How do you cover a greasy patch of protein when its rim is studded with charges? That is the problem posed by the glucose-subfamily IIA component of the phosphotransferase system (PTS) from Actinomycetaceae. Its site mixes exposed leucine, valine and phenylalanine with histidines, lysines and aspartates, all of which a partner must accommodate as water is pushed aside.

The target sequence: MLEVCSPLSGTIIALEDVDDPVLAQGIVGSGIAVAPVEERWHDVVCPTDGKLLKVHPHAFIVFCPSGIGILVHLGIDTVKLRGKGFEVLKAEGDTVHKGEAIVRWDSAVTKEAGLSTSVSVIACDLPAEMLTMHTSPGNSIAREDHLYTVKSG

The starting design, a 68-residue minibinder that meets it with two helices: DEEERRRRRSRDELLDLYELYRMIMSIFMEYLSNKRGGRRGRRSVEEWDESLLRFLERMLRRLEAVLQ

Computed backbone of the complex, before any changes:
């Protein structure tokens, strides 16, 4: 069983309600989304223990020893910002632990560009029935609080 | 007007999907580069490499199927 925690504080949104069809339709995998608390700065933390396979300013993938990849995608269309408003704090290949800061995010830059700040936390290549949700849409979530558990195969 | 919304959405969907494909492909290419560099390790590193390779292959197949 793999516990996946929220990378930041906010309000839970159903992944299918995110304004990005690729993320919302489960093309990458299944998961949950978080609307960040209305603060300018966010320390975006690692949602589970693993290896940081890829880190871009607006998105990163943590690969767990169990063979599961967790994608954290900050905002919608934020690749268009070309890193503006994001500071990467870890290197690709690093061993990372739940709660370690990965990206420092000035979300005001994202909002000023007219882009959504919804954060998607996706268990790559896994269907929804492999996830047991610990929370529900509309609920508040604190950074590092439990979002869902990935069932053992 | 409906057609215009559909065209805009299709373009946005393709951009997002291409971004994700490039992310996964870049991980795969780095993996291949490291293997050619003679990366050796403990037994746990070897198990990690196999698990990672399966993950990357599954993700690439998934994304390529959607891209066509």
């Amino acid at each position: 069983m793999l516990e996946v925690c929220s990378p930041l504080s906010g309000t839970i949104i159903a992944l299918e309600d995110v304004d990005d069809p690729v993320l919302a339709q489960g093309i990458v995998g299944s998961g949950i989304a978080v609307a960040p608390v209305e603060e300018r700065w966010h320390d975006v933390v690692c949602p589970t223990d693993g290896k940081l396979l890829k880190v871009h300013p607006h998105a990163f993938i943590v690969f767990c020893p169990s063979g599961i990849g967790i994608l954290v995608h900050l905002g919608i269309d934020t690749v268009k910002l070309r890193g503006k408003g994001f500071e990467v704090l870890k290197a690709e290949g690093d061993t990372v632990h739940k709660g370690e800061a990965i990206v420092r995010w000035d979300s005001a830059v994202t909002k000023e560009a007219g882009l959504s700040t919804s954060v998607s936390v996706i268990a790559c290549d896994l269907p929804a029935e492999m996830l047991t949700m610990h929370t529900s849409p509309g609920n508040s979530i604190a950074r590092e609080d439990h979002l869902y558990t990935v069932k053992s195969g | 007007d409906e057609e215009e919304r559909r065209r805009r959405r299709s373009r946005d969907e393709l951009l997002d999907l291409y971004e994700l494909y490039r992310m996964i492909m870049s991980i795969f290419m780095e993996y291949l580069s490291n293997k050619r560099g003679g990366r050796r390790g403990r037994r746990s590193v070897e198990e990690w490499d196999e698990s990672l390779l399966r993950f990357l292959e599954r993700m690439l197949r998934r994304l390529e199927a959607v891209l066509q």

Every structure and binding outcome here is a model's prediction rather than a measurement. Each round edits the parent, meaning the best binder design so far.

What happens with p.Met23Ile, which replaces a first-helix methionine lying against target Lys54, Ala59 and Ile61? The variant is predicted to bind worse. It cannot be placed reliably on the target, perhaps because branched isoleucine lacks methionine's flexible reach.

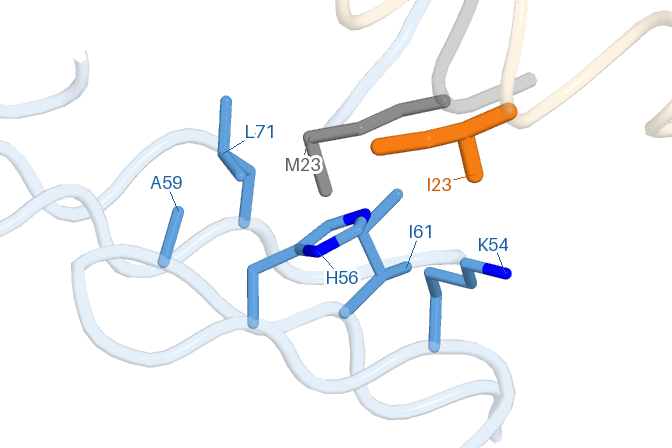
The p.Met23Ile edit, with the old side chain gray, the new one orange, and target residues including Lys54, Ala59 and Ile61 blue. Each close-up shows one of several predicted models, with close polar atoms joined by dashes; only those that persist from model to model count as bonds in the text.

On the second helix, Phe55 nestles among target Leu53, Phe63, Gly69 and Cys124. How does p.Phe55Arg fare? A weaker binder is expected. No convincing complex emerges, probably because this oily patch offers a buried charge little compensation.

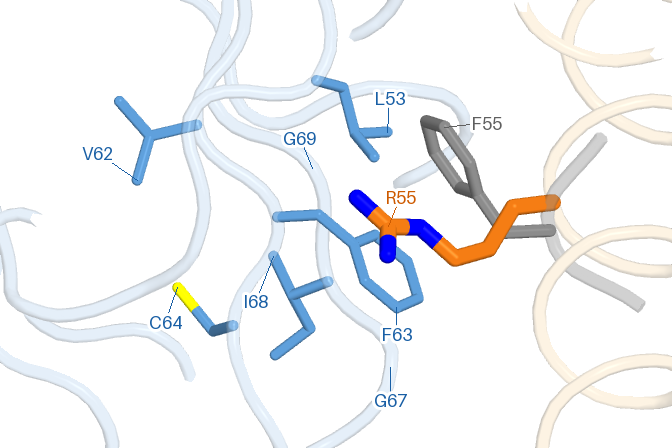
The p.Phe55Arg variant, overlaid on the parent's pose near target Leu53 and Phe63.

Binder Ser51 only grazes target Phe63, Pro65, Ser66 and Gly67. What does p.Ser51Lys do? This design is predicted to bind better and becomes the parent. Lysine lies along target Ser66 and Gly67 and hydrogen-bonds to the backbone of Pro65, so its length seems to bring that loop within reach.

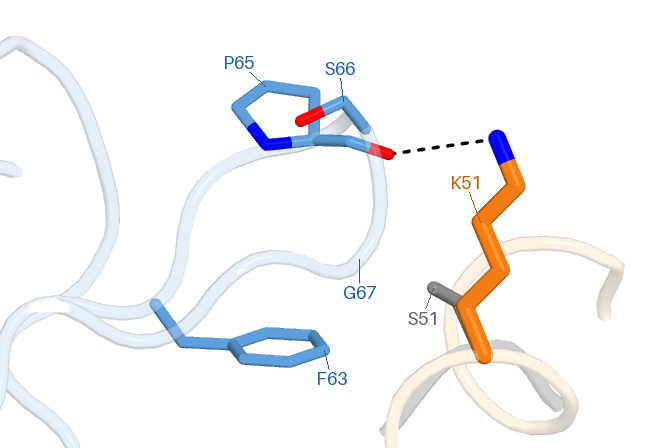
The p.Ser51Lys edit beside target Pro65, Ser66 and Gly67.

What about p.Glu13Trp together with p.Glu19Lys? Binder Glu13 touches target Pro21, while Glu19 hydrogen-bonds to target His58 and His73 and meets Val79. The pair is predicted to bind far worse. Its placement is uncertain, and the added bulk, the reversed charge or both could be responsible.

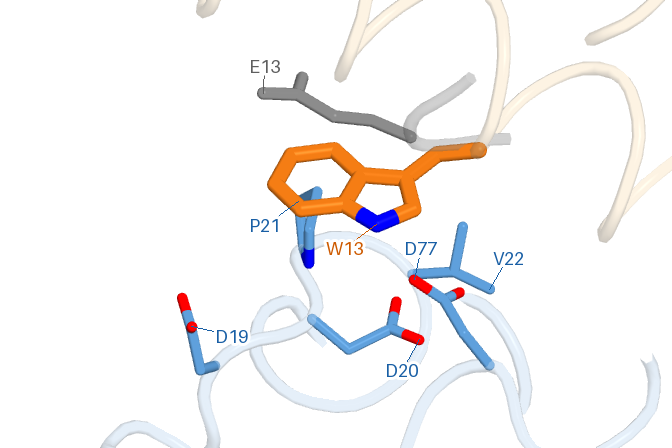
The p.Glu13Trp edit, overlaid on the parent's pose near target Asp20, Pro21 and Val22.

How much does one hydroxyl matter? The p.Phe55Tyr edit adds it to the ring contacting target Leu53, Phe63, Gly69 and Cys124. The result is expected to be a much weaker binder. It has no dependable binding geometry, which suggests the patch lacks room or a hydrogen-bond partner for the hydroxyl.

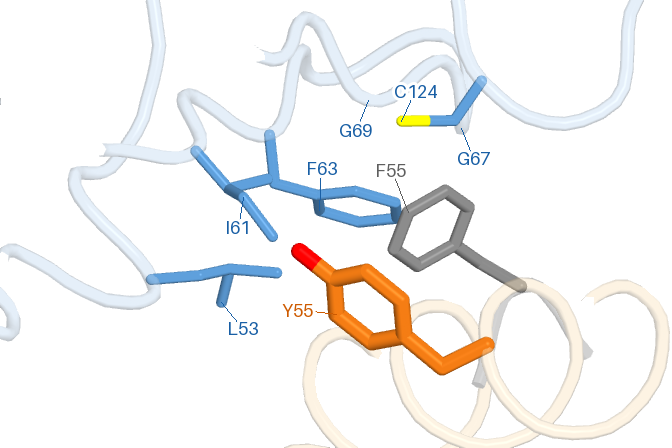
The p.Phe55Tyr variant, overlaid on the parent's pose near target Phe63, Gly69 and Cys124.

What follows from p.Ile24Ala, which trims a side chain that just brushes target Ile61? Predicted binding is about the same, and the parent stays. The binder shifts and its alanine meets target Leu53, so bulk here appears dispensable.

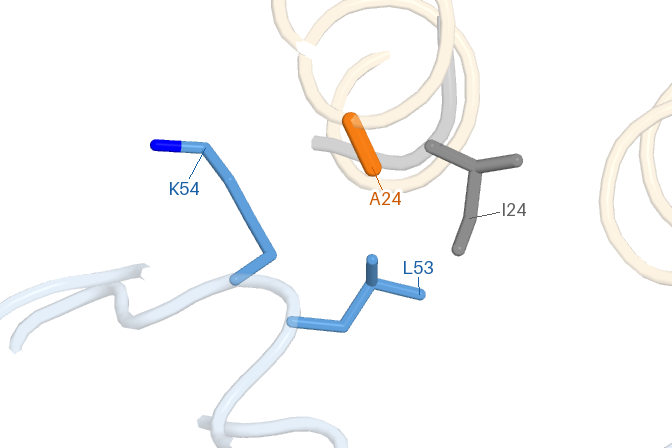
The p.Ile24Ala edit by target Leu53 and Lys54, with the parent overlaid on the new pose.

Binder Arg62 forms a salt bridge with target Asp125 and hydrogen-bonds to the target backbone at Gly26 and Ile27. Where does p.Arg62Tyr lead? To a design predicted to bind far worse. Its contacts are uncertain, but neutral tyrosine presumably cannot serve both the acid and the backbone as arginine does.

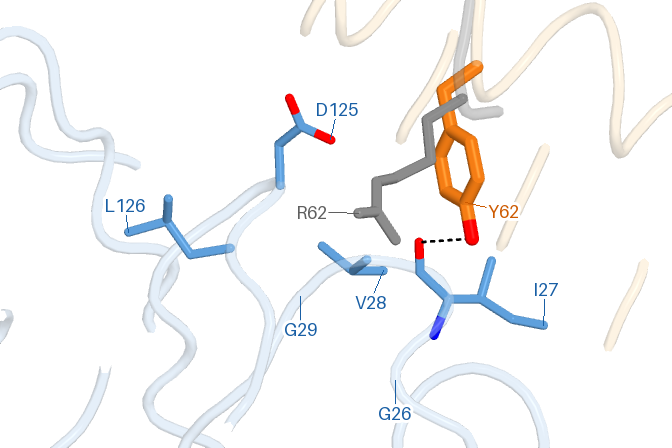
The p.Arg62Tyr edit near target Gly26, Ile27 and Asp125.

What if p.Glu19Ile puts a hydrocarbon where glutamate meets target His58, His73 and Val79? The variant is expected to be a weaker binder. Isoleucine only skims target His56 and Val79, and a branched, nonpolar group may be a poor match for this histidine-rich corner.

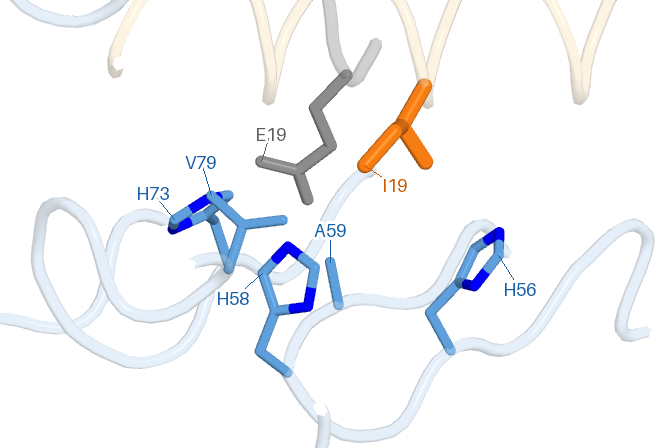
The p.Glu19Ile edit among target His56, His58, His73 and Val79.

And p.Glu19His, replacing that same histidine-bonded glutamate? Predicted binding hardly changes, so the parent keeps Glu19. The new ring rests against target Val79 without the old hydrogen bonds, suggesting that polarity and fit matter more than those particular bonds.

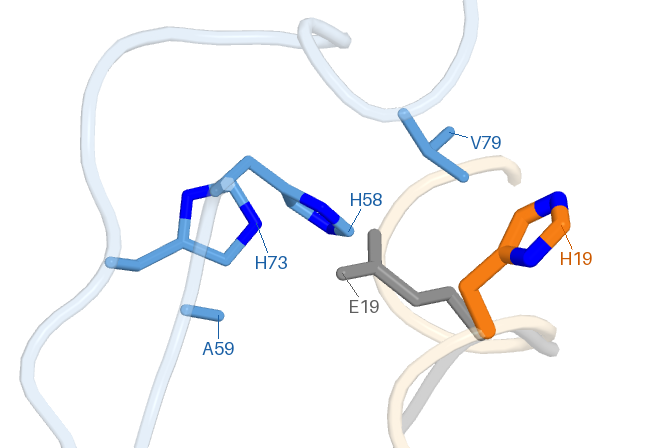
The p.Glu19His edit beside target His58, His73 and Val79.

Binder Met59 lies against target Val28, Cys124 and Asp125. What comes of p.Met59Arg? It is predicted to bind much worse. No trustworthy arrangement is found; despite the nearby aspartate, the position probably needs to cover nonpolar surface.

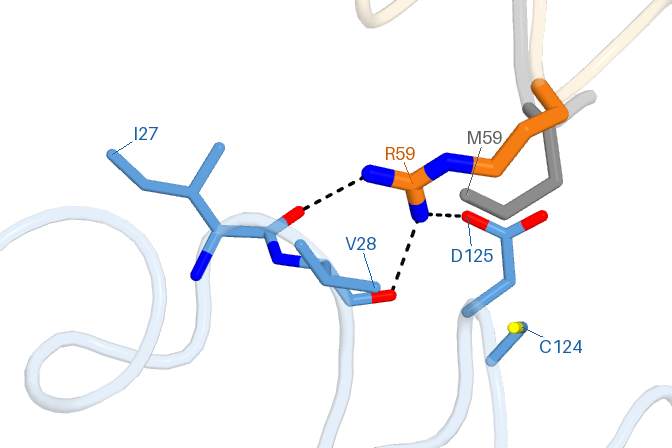
The p.Met59Arg edit near target Val28, Cys124 and Asp125.

How do p.Leu17His and p.Ile24Leu work together, given that Leu17 touches target Val22 and Ile24 scarcely reaches target Ile61? A far weaker binder is expected. The complex is poorly defined. Polar histidine beside valine is a plausible cause, but neither edit is tested alone.

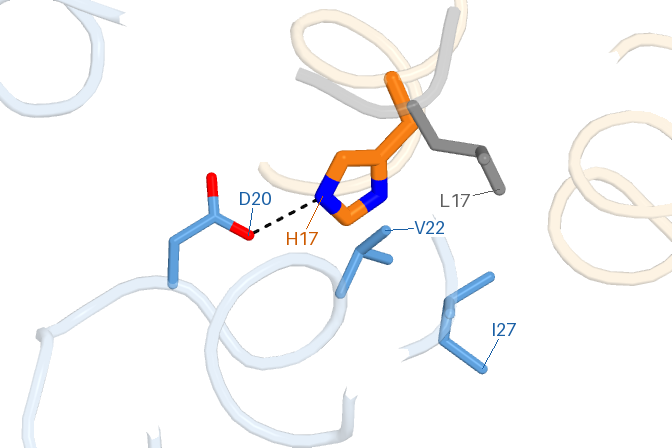
The p.Leu17His edit near target Asp20, Val22 and Ile27.

What about two alanines, p.Glu19Ala and p.Phe55Ala? They replace the glutamate at target His58 and His73 and the ring at target Leu53 and Phe63. This variant is predicted to bind far worse. It finds no clear seat, plausibly because the oily patch is left uncovered, though the two effects cannot be separated.

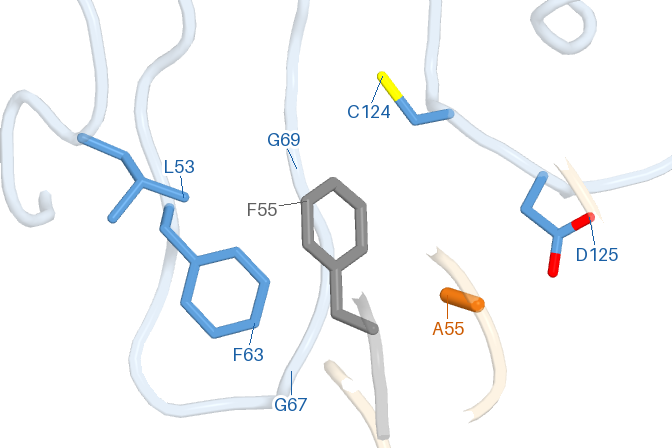
The p.Phe55Ala edit facing target Leu53, Phe63 and Cys124.

Binder Leu20 leans on target Leu71. What is the effect of p.Leu20Lys? The design is expected to be a much weaker binder. Its position on the target is unresolved, and the cost of burying a charge is a likely reason.

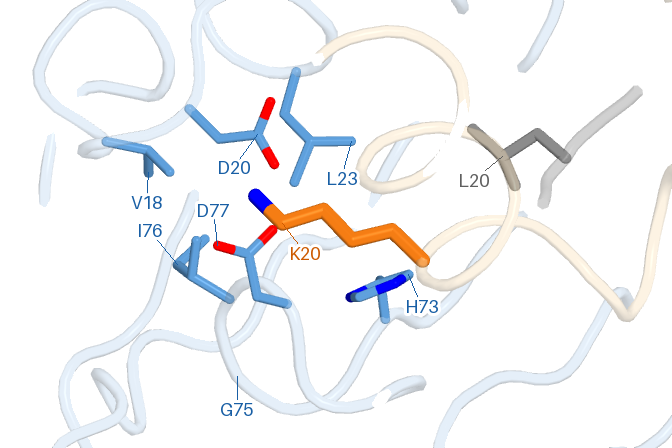
The p.Leu20Lys variant, overlaid on the parent's pose near target Leu23, His73 and Asp77.

How does p.Met23Trp play out where methionine contacts target Lys54, His56 and Ile61? The prediction is that it binds worse. No reliable fit appears, possibly because the rigid double ring cannot follow the surface as a slender chain can.

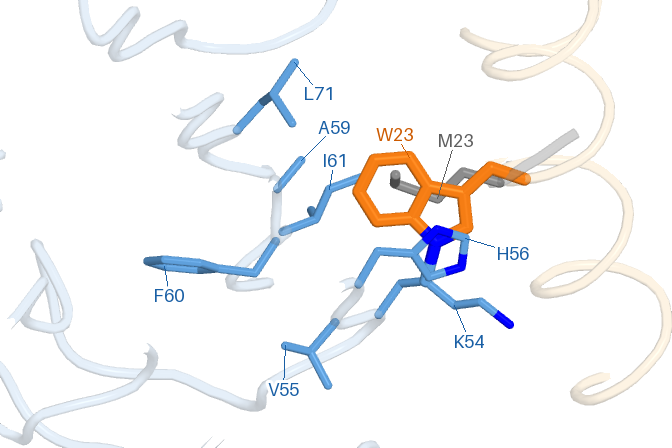
The p.Met23Trp edit beside target Lys54, His56 and Ile61.

Does p.Met23Glu suit that methionine's neighbors, target Lys54, His56 and Ile61? It is predicted to bind worse. Glutamate does gain a salt bridge to target Lys54 and a hydrogen bond to His56, but the binder shifts and the Ile61 contact goes. The polar bonds apparently do not repay the lost nonpolar packing.

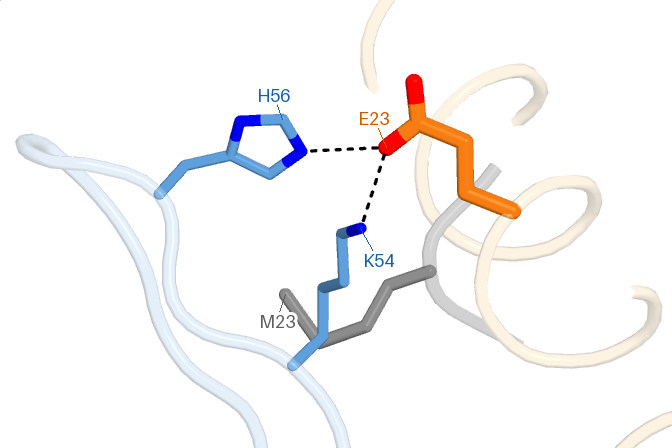
The p.Met23Glu edit by target Lys54 and His56, with the parent overlaid on the new pose.

What happens when p.Leu17Ala shortens the side chain touching target Val22? The design is expected to be a stronger binder and is the new parent. Alanine still reaches that valine, and binder Glu19 gains a hydrogen bond to target His56. A smaller residue may let the helix settle more comfortably.

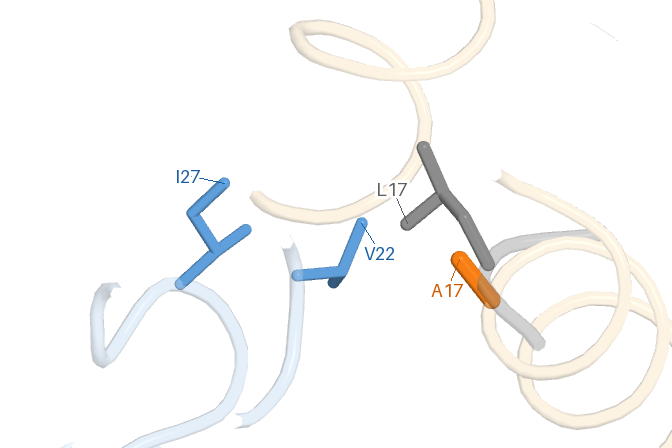
The p.Leu17Ala edit near target Val22 and Ile27.

What do p.Lys51Glu and p.Val66Glu do, with Lys51 bonded to the backbone of target Pro65 and Val66 against target Ile27? The combination is predicted to bind far worse. Binder Glu51 touches target Phe63 and Gly67 but loses the hydrogen bond, while Glu66 sets a charge against target Ile27. Either change could explain the drop.

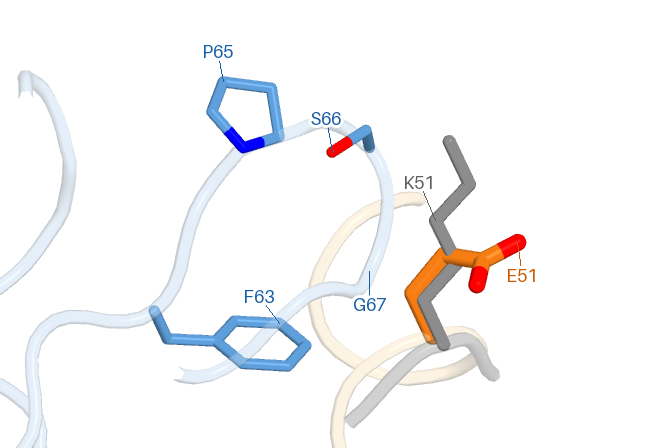
The p.Lys51Glu edit beside target Phe63, Pro65 and Gly67.

Binder Leu20 contacts target Val28 and Leu71, and Trp48 contacts the target's Lys51 and Phe63. How do p.Leu20Ile and p.Trp48Tyr fare together? The variant is predicted to bind better, and both edits carry forward. Ile20 keeps target Leu71 and Tyr48 keeps target Phe63. These contacts do not explain the gain, and neither edit can claim it alone.

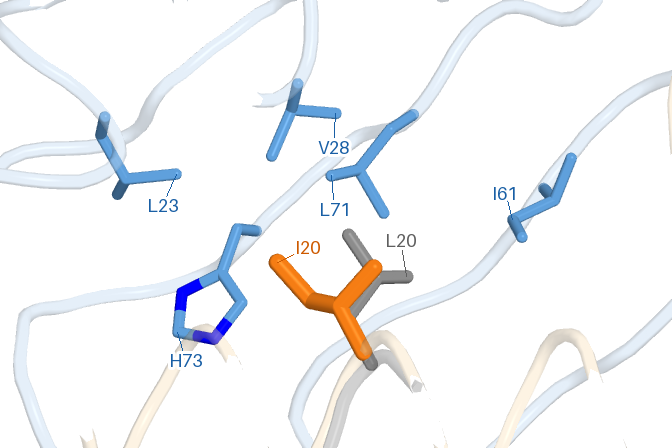
The p.Leu20Ile edit among target Val28, Leu71 and His73.

What of p.Ile27Ala, where the binder's isoleucine rests on target Leu53 and Lys54? A stronger binder is expected, and the edit is kept. Alanine touches the same residues, so the contacts give no clear reason, although relief of crowding is possible.

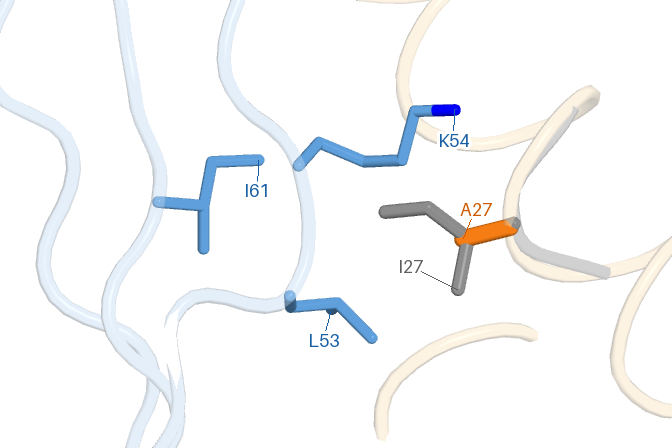
The p.Ile27Ala edit beside target Leu53 and Lys54.

The best design overall carries p.Leu17Ala, p.Leu20Ile, p.Ile27Ala, p.Trp48Tyr and p.Ser51Lys. It is predicted to bind far better than the start, with a confidently modelled interface.

Its sequence: DEEERRRRRSRDELLDAYEIYRMIMSAFMEYLSNKRGGRRGRRSVEEYDEKLLRFLERMLRRLEAVLQ

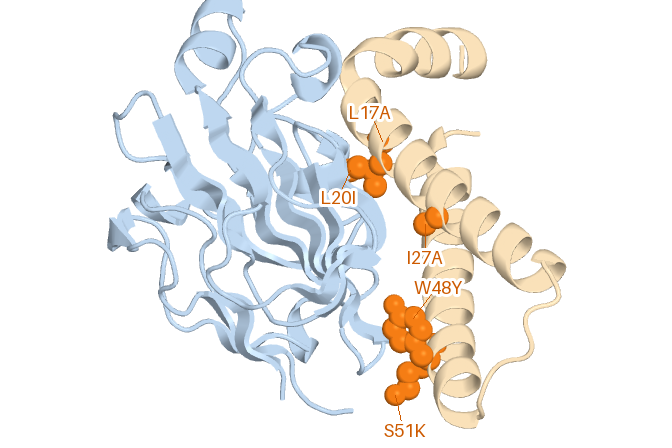
The final complex, with the target pale blue, the binder pale orange and side chains that differ from the start as orange spheres.

So what does this target want? The predictions favor a closely fitted nonpolar center: binder Phe55 against target Leu53 and Phe63, Met59 over target Val28 and Cys124, flexible Met23 beside target Ile61, and an aliphatic residue at 20 against target Leu71. Small alanines are preferred at binder positions 17 and 27, while an aromatic ring at 48 maintains contact with target Phe63.

Around that center, they favor long, positive hydrogen-bond donors: binder Lys51 for the backbone of target Pro65, and Arg62 for target Asp125 and the Gly26–Ile27 backbone. Binder position 19 accepts glutamate or histidine next to the target's histidines. The changes to avoid are charges at binder positions 20, 23, 55 and 59, even with an opposite charge nearby, along with branching or extra bulk at 23 and a hydroxyl on the ring at 55.